Mutating a nanobody against a RelE/ParE family toxin

The target is a RelE/ParE family toxin from a type II toxin-antitoxin system of Planctomycetota.

Target sequence: MSLSVVVMPRAEADLREIANWWATNRSSEQAGRWLDGILEAIGSLSENPDRRPRAREDRRHRYELRELHFGLGSRATHRVIFTIRPEKVVVLTVRHLAQDDWDAV

The binding site comprises a strand near the target's N terminus and two helical stretches. The binder is a 126-residue nanobody (VHH).

Starting binder sequence: EVQLLESGGGLVQAGDSLRLSCAASGRTFSRRTMGWFRQAPGKEREFVAAISRNGRVTYYADSVKGRFTISRDNAKNTVYLQMNSLKPEDTAIYYCAADDGKRSGLLSDIDAYAYWGQGTQVTVSS

Predicted starting complex, target first:
Amino acid sequence: MSLSVVVMPRAEADLREIANWWATNRSSEQAGRWLDGILEAIGSLSENPDRRPRAREDRRHRYELRELHFGLGSRATHRVIFTIRPEKVVVLTVRHLAQDDWDAV
Amino acid sequence: EVQLLESGGGLVQAGDSLRLSCAASGRTFSRRTMGWFRQAPGKEREFVAAISRNGRVTYYADSVKGRFTISRDNAKNTVYLQMNSLKPEDTAIYYCAADDGKRSGLLSDIDAYAYWGQGTQVTVSS
Repeated sequence: MSLSVVVMPRAEADLREIANWWATNRSSEQAGRWLDGILEAIGSLSENPDRRPRAREDRRHRYELRELHFGLGSRATHRVIFTIRPEKVVVLTVRHLAQDDWDAV
Repeated sequence: EVQLLESGGGLVQAGDSLRLSCAASGRTFSRRTMGWFRQAPGKEREFVAAISRNGRVTYYADSVKGRFTISRDNAKNTVYLQMNSLKPEDTAIYYCAADDGKRSGLLSDIDAYAYWGQGTQVTVSS
């Protein structure tokens, strides 16, 4: 069953920050390719989002948190943290794999 | 090369609902991120909502989250903004926007949008 996917303001800010990193440290073309790729990956959560693994942050919430891994090459570099609601998938934040745990307040 | 035409604006009371439509020209509508922006008198144009090219991903400004819903119909080359629980502060000219269809930009980034409609006035009285 297909669900709509909503990107929350924090997640959009994270995407902007990461895209700016690519543009500054590599090129604007690579920033665009990264954005294309991660938005497509986020969109894939419309189908079977429950097959994605639980996020390590899940132990700290009443809600079920899951994560989707993404990278341009063969290795993932980022994880998208989301939750599943009856009518939608809500994307909460995007983190680099090496970052500290996201703390939902 | 893309023309956007908004419709559905008007004068309504606080608490009412209104649905805006944006008709797009061209065969590449399905490749474009679509967005709604608004501009109140004396203020800068601000982001309202955006929807990805395949309709699967949406994003909303905090001020409209939970009240407004963006959707699209790629068969009709149309994007919609359903506005519920309208407030006087929602009064603005609402603009439909489309990206250039090549690479994704940030959904809320006004500079990512290459094509703009003429706008439709929404006025919410208390």

Numbering is sequential along each chain and follows no antibody scheme. At the start, the binder's CDR2 pairs with the target's strand at V5 and V7, while CDR3 meets the target helices carrying E12 to R16 and G32 to D36. All structures and effects on binding described here are computed, not measured. Each variant is made from the running best, initially the starting design, and a mutation is carried forward only where stated.

1. Binder V57, in CDR2, rests against target I42. Does binding rise after V57I? Prediction: No, it stays about flat, and valine is retained. Isoleucine reaches target L39 and G43 as well as I42, so this hydrophobic patch seems to accept an extra carbon without rewarding it.

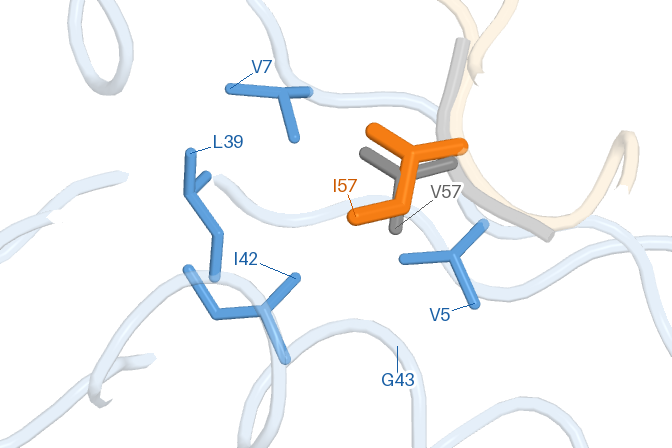
V57I near target L39, I42 and G43, with the old side chain gray, the new one orange and target residues blue. Here and below, any dashes link polar atoms that lie close in one sampled model; the text follows the consensus of the predictions, so the two can differ.

2. Binder R103, in CDR3, lies against target G32 and the like-charged R33, and forms a salt bridge with target D36. Would R103W make a stronger or a weaker candidate? Prediction: Much weaker, it seems. The variant has no reliable placement on the target. A bulky, neutral indole cannot form the salt bridge, which may be the cause.

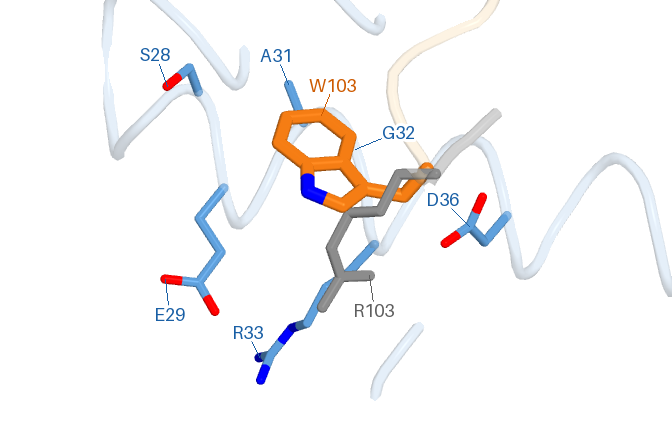
R103W laid onto the earlier design's pose, near target E29, G32, R33 and D36.

3. Binder S104, in CDR3, touches target L35 and D36, hydrogen bonding to D36 through both backbone and side chain. Could you tell whether S104I improves affinity? Prediction: No, affinity drops sharply. No dependable pose emerges. Isoleucine removes the hydroxyl and probably crowds a carboxylate with nonpolar bulk.

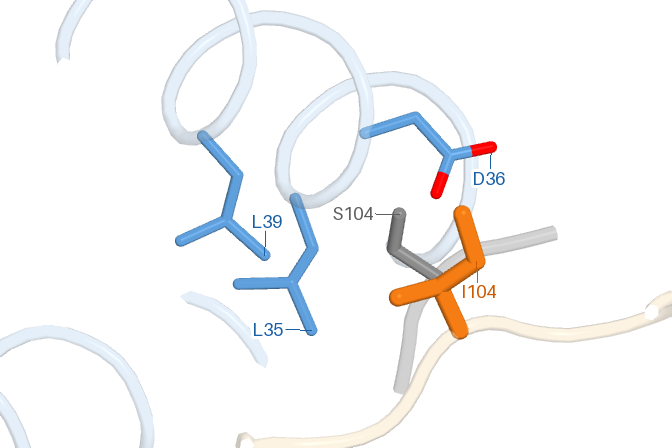
S104I beside target L35, D36 and L39.

4. R103G removes the binder side chain that spans target G32, R33 and D36. Does it leave the target bound more firmly than the running best does? Prediction: No, far less firmly. Glycine only grazes D36, and neighboring binder S104 loses its packing and both hydrogen bonds to that residue, although binder S108 gains contact with target E12. The arginine may therefore help position the loop around it.

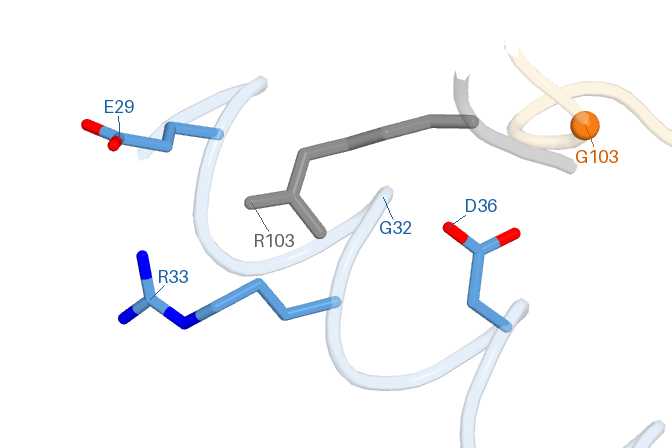
R103G with target E29, G32, R33 and D36.

5. R103K keeps the positive charge of the binder arginine that pairs with target D36. How does it change affinity? Prediction: Probably lowers it. Lysine finds no lasting contact with the target, though binder L106 picks up target E12. Charge alone appears insufficient, and arginine's longer reach and flat guanidinium group likely matter.

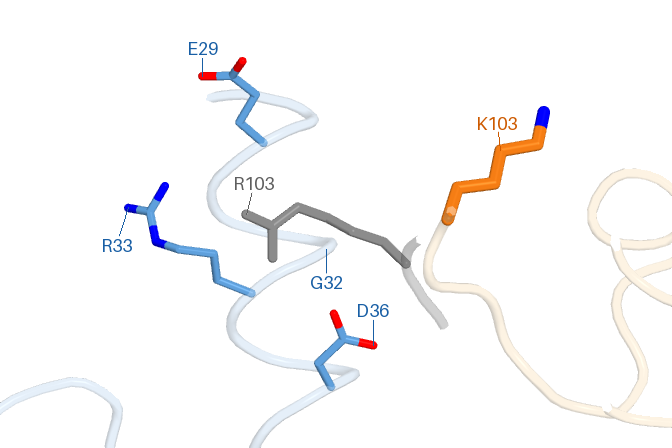
R103K with target E29, G32, R33 and D36.

6. Binder Y59, in CDR2, sits against target V7, M8, P9 and E12, where strand gives way to helix. Is binding enhanced by Y59H? Prediction: Yes, enhanced, and Y59H joins the running best. Histidine still touches P9 and E12 and forms a hydrogen bond to the V7 backbone, while binder S108 gains packing against target E12. The smaller ring plausibly places a nitrogen where the target's backbone can use it.

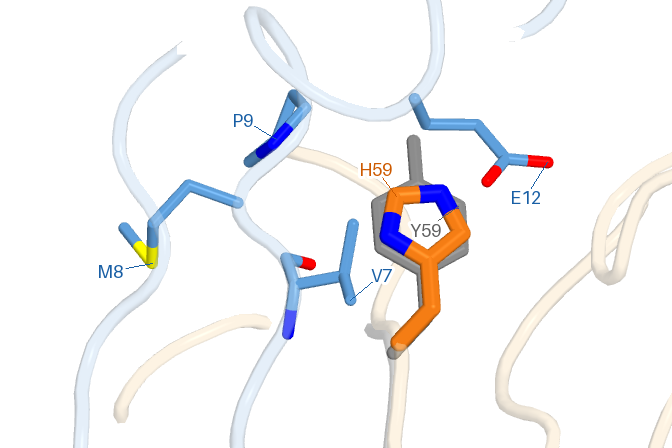
Y59H beside target V7, M8, P9 and E12.

7. V57H puts an imidazole where the binder's valine meets target I42. Would this be a stronger or a weaker candidate? Prediction: Far weaker, it seems. The complex cannot be modelled with confidence. Since isoleucine is tolerated here, the likely trouble is a wider, polar ring against an aliphatic surface.

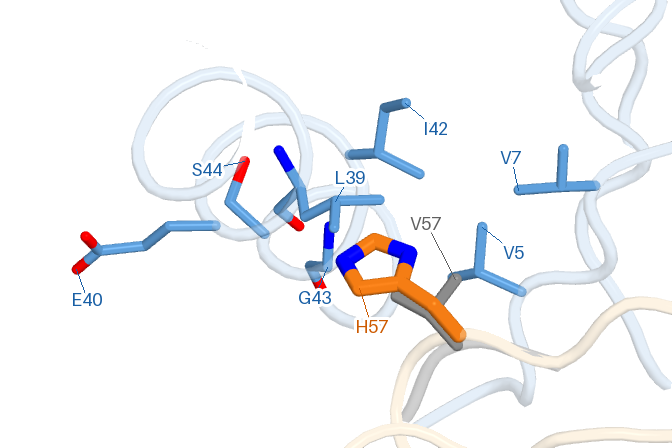
V57H laid onto the earlier design's pose, near target V5, V7, L39, I42 and G43.

8. Binder L106, in CDR3, nestles among target E12, L15 and R16. Can you say whether L106Q improves affinity? Prediction: No, affinity drops steeply. The binder's placement becomes uncertain. Glutamine is similar in size, but its amide is probably a poor partner for L15 and the carbon stems of the two charged residues.

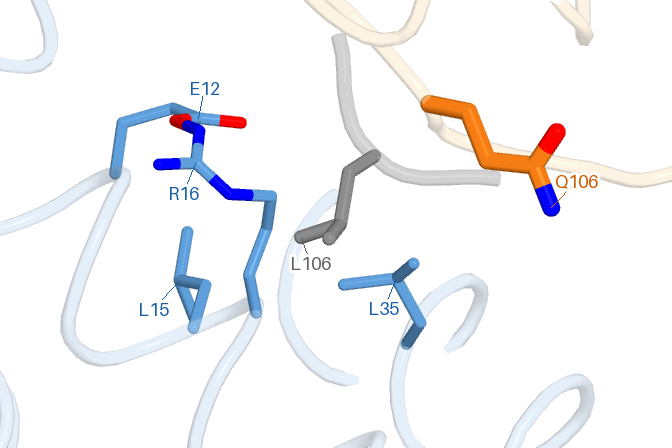
L106Q among target E12, L15, R16 and L35.

9. Binder R103 currently touches target G32 and R33 and bridges to target D36. Does R103Y leave the target more firmly bound? Prediction: No, much less firmly. Tyrosine lies against G32 and D36 without a salt bridge, and binder S104 slips away from target L35. Ring packing apparently cannot replace the charge pair.

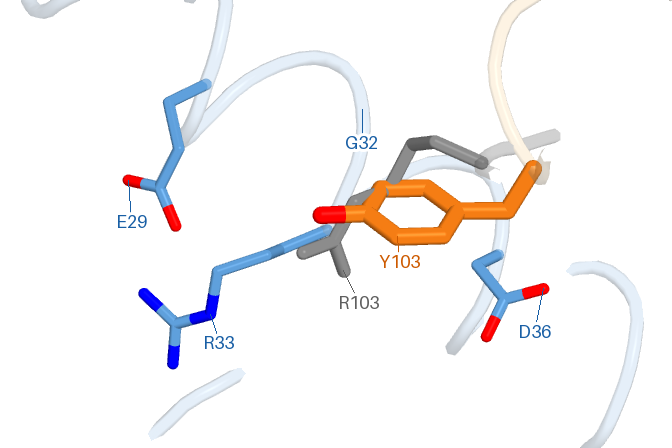
R103Y with target E29, G32, R33 and D36.

10. Binder G105, in CDR3, only brushes target L35 and L39. How does G105F change affinity? Prediction: Probably lowers it. Phenylalanine engages those leucines no better, while binder V57 loses its packing with target I42, and binder S108 with target E12. The added bulk, or the loss of glycine's flexibility, may shift how the binder sits.

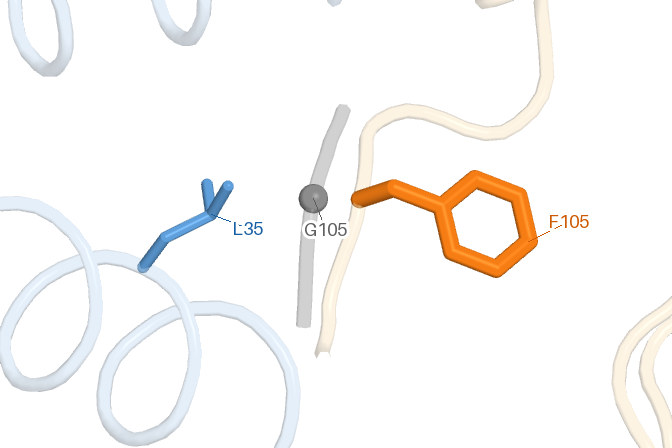
G105F near target L35.

11. V57S places a small hydroxyl side chain at the binder's contact with target I42. Does binding rise? Prediction: No, it falls a long way. No trustworthy pose is found. With both serine and histidine faring badly and isoleucine tolerated, the position appears to need hydrophobic character more than one exact size.

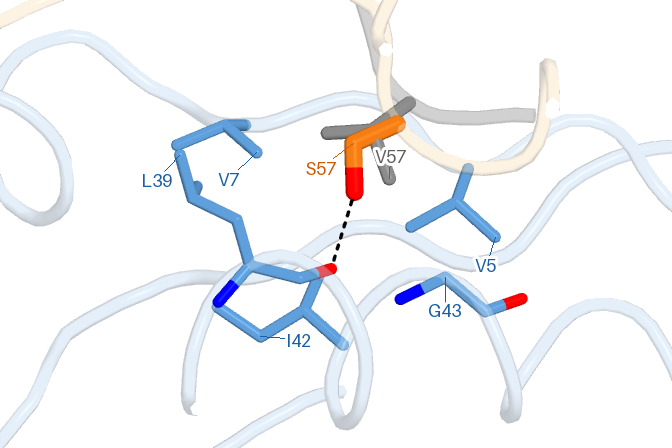
V57S near target V5, V7, L39, I42 and G43.

12. Binder R53, in CDR2, makes only glancing contact with target D36. Would R53K be a stronger or a weaker candidate? Prediction: Neither; it seems equivalent, so arginine stays. Lysine has no persistent partner on the target, and presumably there is little to lose here in this design.

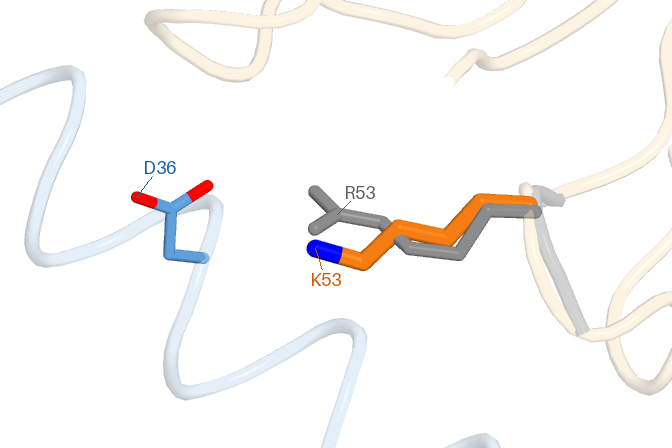
R53K near target D36.

13. R103K returns, now alongside binder H59, replacing the arginine that touches target G32 and R33 and pairs with target D36. Could you tell whether it improves affinity here? Prediction: No, affinity drops. Lysine again fails to settle against the target, supporting the idea that arginine's geometry counts along with its charge.

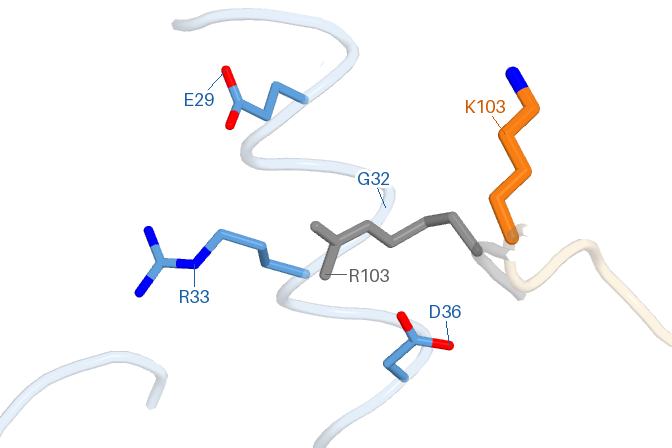
R103K shown with target E29, G32, R33 and D36.

14. Binder R56, in CDR2, shares a backbone hydrogen bond with target V5 and leans on target S46. Does R56K leave the target bound more firmly than the running best does? Prediction: Yes, more firmly, and R56K is carried forward with Y59H. Lysine preserves both contacts and adds target G43. Its slimmer tip may fit the helix better, though arginine also touches G43 in the starting design, so that contact is an incomplete explanation.

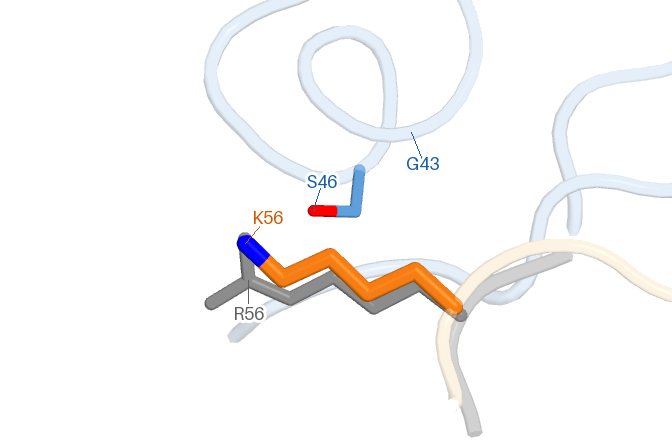
R56K beside target G43 and S46.

15. Binder K56 now lies along target G43 and S46, its backbone bonded to target V5. How does K56I change affinity? Prediction: Probably lowers it. Isoleucine keeps the backbone bond and S46 but trades G43 for packing against V5. Elsewhere, binder R103 packs against target D36 and moves its charge away from target R33, while binder S104 loses target L35. A shorter, branched side chain may seat the binder less well.

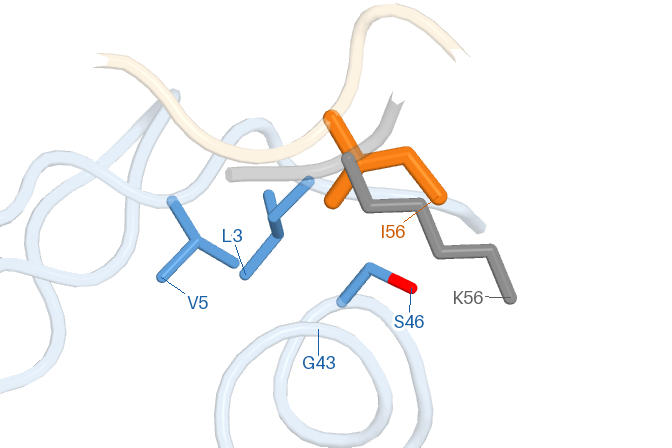
K56I near target L3, V5, G43 and S46.

16. In the running best, binder R103 forms salt bridges with both target E29 and D36 and touches target G32 and R33. Is binding enhanced by R103Y in this setting? Prediction: No, greatly diminished. Tyrosine holds no stable contact, and binder S104 loses its packing against target D36. A neutral ring seems ill suited to a position served by two carboxylates.

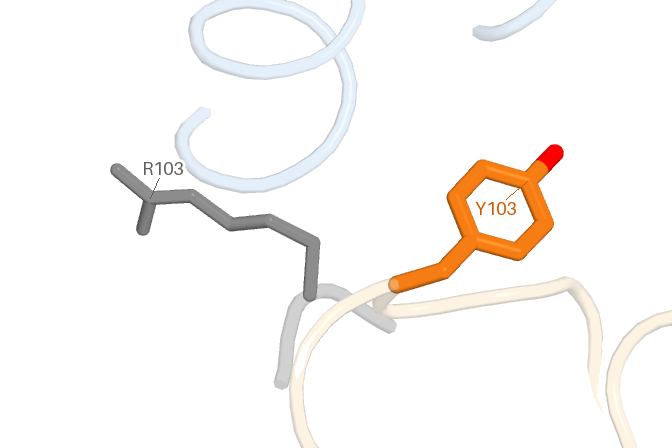
R103Y with the old binder laid onto the new pose and no target residue close enough to draw.

17. Binder S52, in CDR2, has no consistent contact with the target. Does binding rise after S52Y? Prediction: Yes, it rises, and S52Y enters the running best. Tyrosine packs against target L39 and E40 and hydrogen bonds to E40, while binder T58 gains a hydrogen bond to the backbone of target V5. The ring likely spans a gap that serine cannot, offering both a nonpolar face and a polar tip.

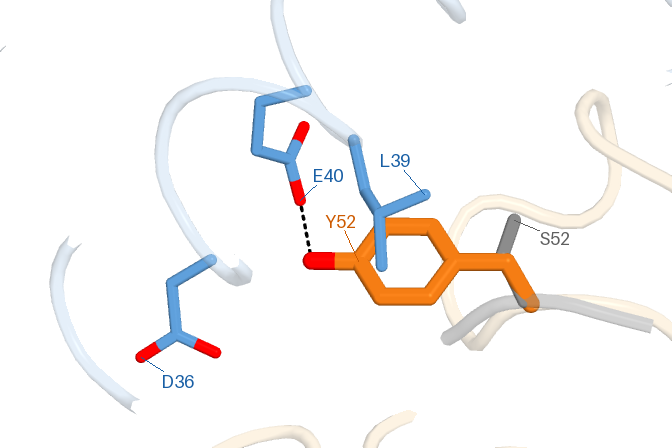
S52Y beside target D36, L39 and E40.

18. K56D reverses the charge of the binder residue that touches target G43 and S46 and pairs with the backbone of target V5. Would it be a stronger or a weaker candidate? Prediction: Weaker, it seems. Aspartate keeps the backbone pairing and hydrogen bonds to S46 but loses G43. Binder R53 gains a salt bridge with target E40, while binder T58 loses its added bond to V5. The new polar contacts apparently do not make up for lysine's reach or charge.

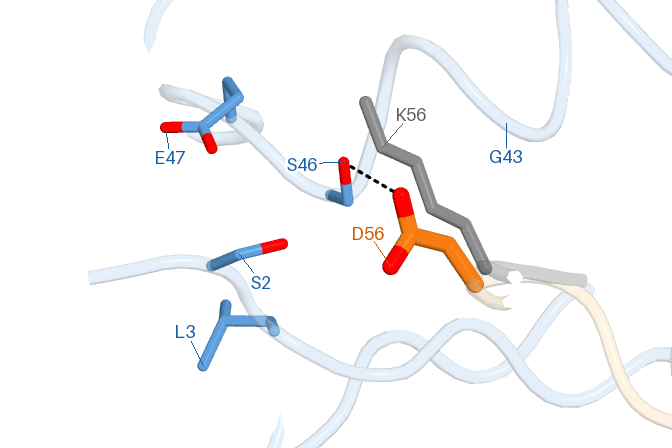
K56D near target S2, L3, G43, S46 and E47.

The overall best design is S52Y/R56K/Y59H. It is predicted to bind far better than the starting design, and its interface is modelled with confidence.

Final binder sequence: EVQLLESGGGLVQAGDSLRLSCAASGRTFSRRTMGWFRQAPGKEREFVAAIYRNGKVTHYADSVKGRFTISRDNAKNTVYLQMNSLKPEDTAIYYCAADDGKRSGLLSDIDAYAYWGQGTQVTVSS

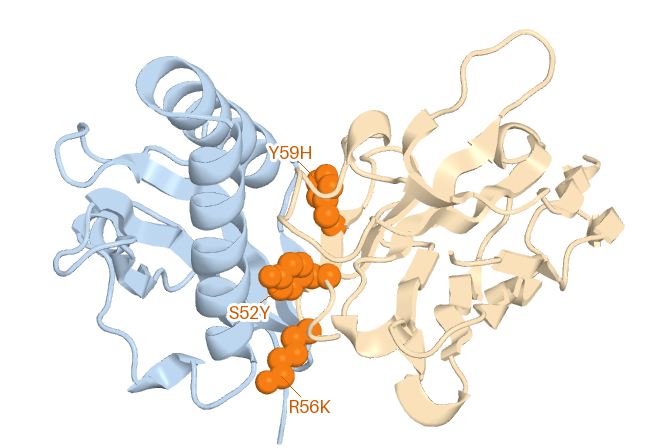
The whole final complex, with the target pale blue, the binder pale orange and the side chains that differ from the start as orange spheres.

Along the target's strand, the predictions favor backbone pairing of binder K56 and T58 with target V5, and of T58 with target V7. Binder framework residues Y60, D62 and K65 add contacts with target V6, P9 and M8, respectively, though their importance is untested. In CDR2, the preferred side chains are tyrosine at 52 to reach target L39 and E40, lysine at 56 along target G43 and S46, valine or isoleucine at 57 against target I42, and histidine at 59 to bond with the target's backbone.

In CDR3, the predictions favor keeping arginine at 103 for target E29 and D36, serine at 104 for target D36, glycine at 105, and hydrophobic leucine at 106 against target L15 and L35. Binder L107 and S108, neither of them varied, supply hydrogen bonds to target E12, with S108 also reaching target R16.

The predictions argue against polar residues at binder positions 57 and 106, nonpolar bulk at 104 and 105, and isoleucine or aspartate at 56. They also disfavor every replacement tried at 103, even lysine. The same arginine-to-lysine swap is predicted to help at 56, do little at 53 and hurt at 103, so even a conservative mutation has to be judged by the surface it faces.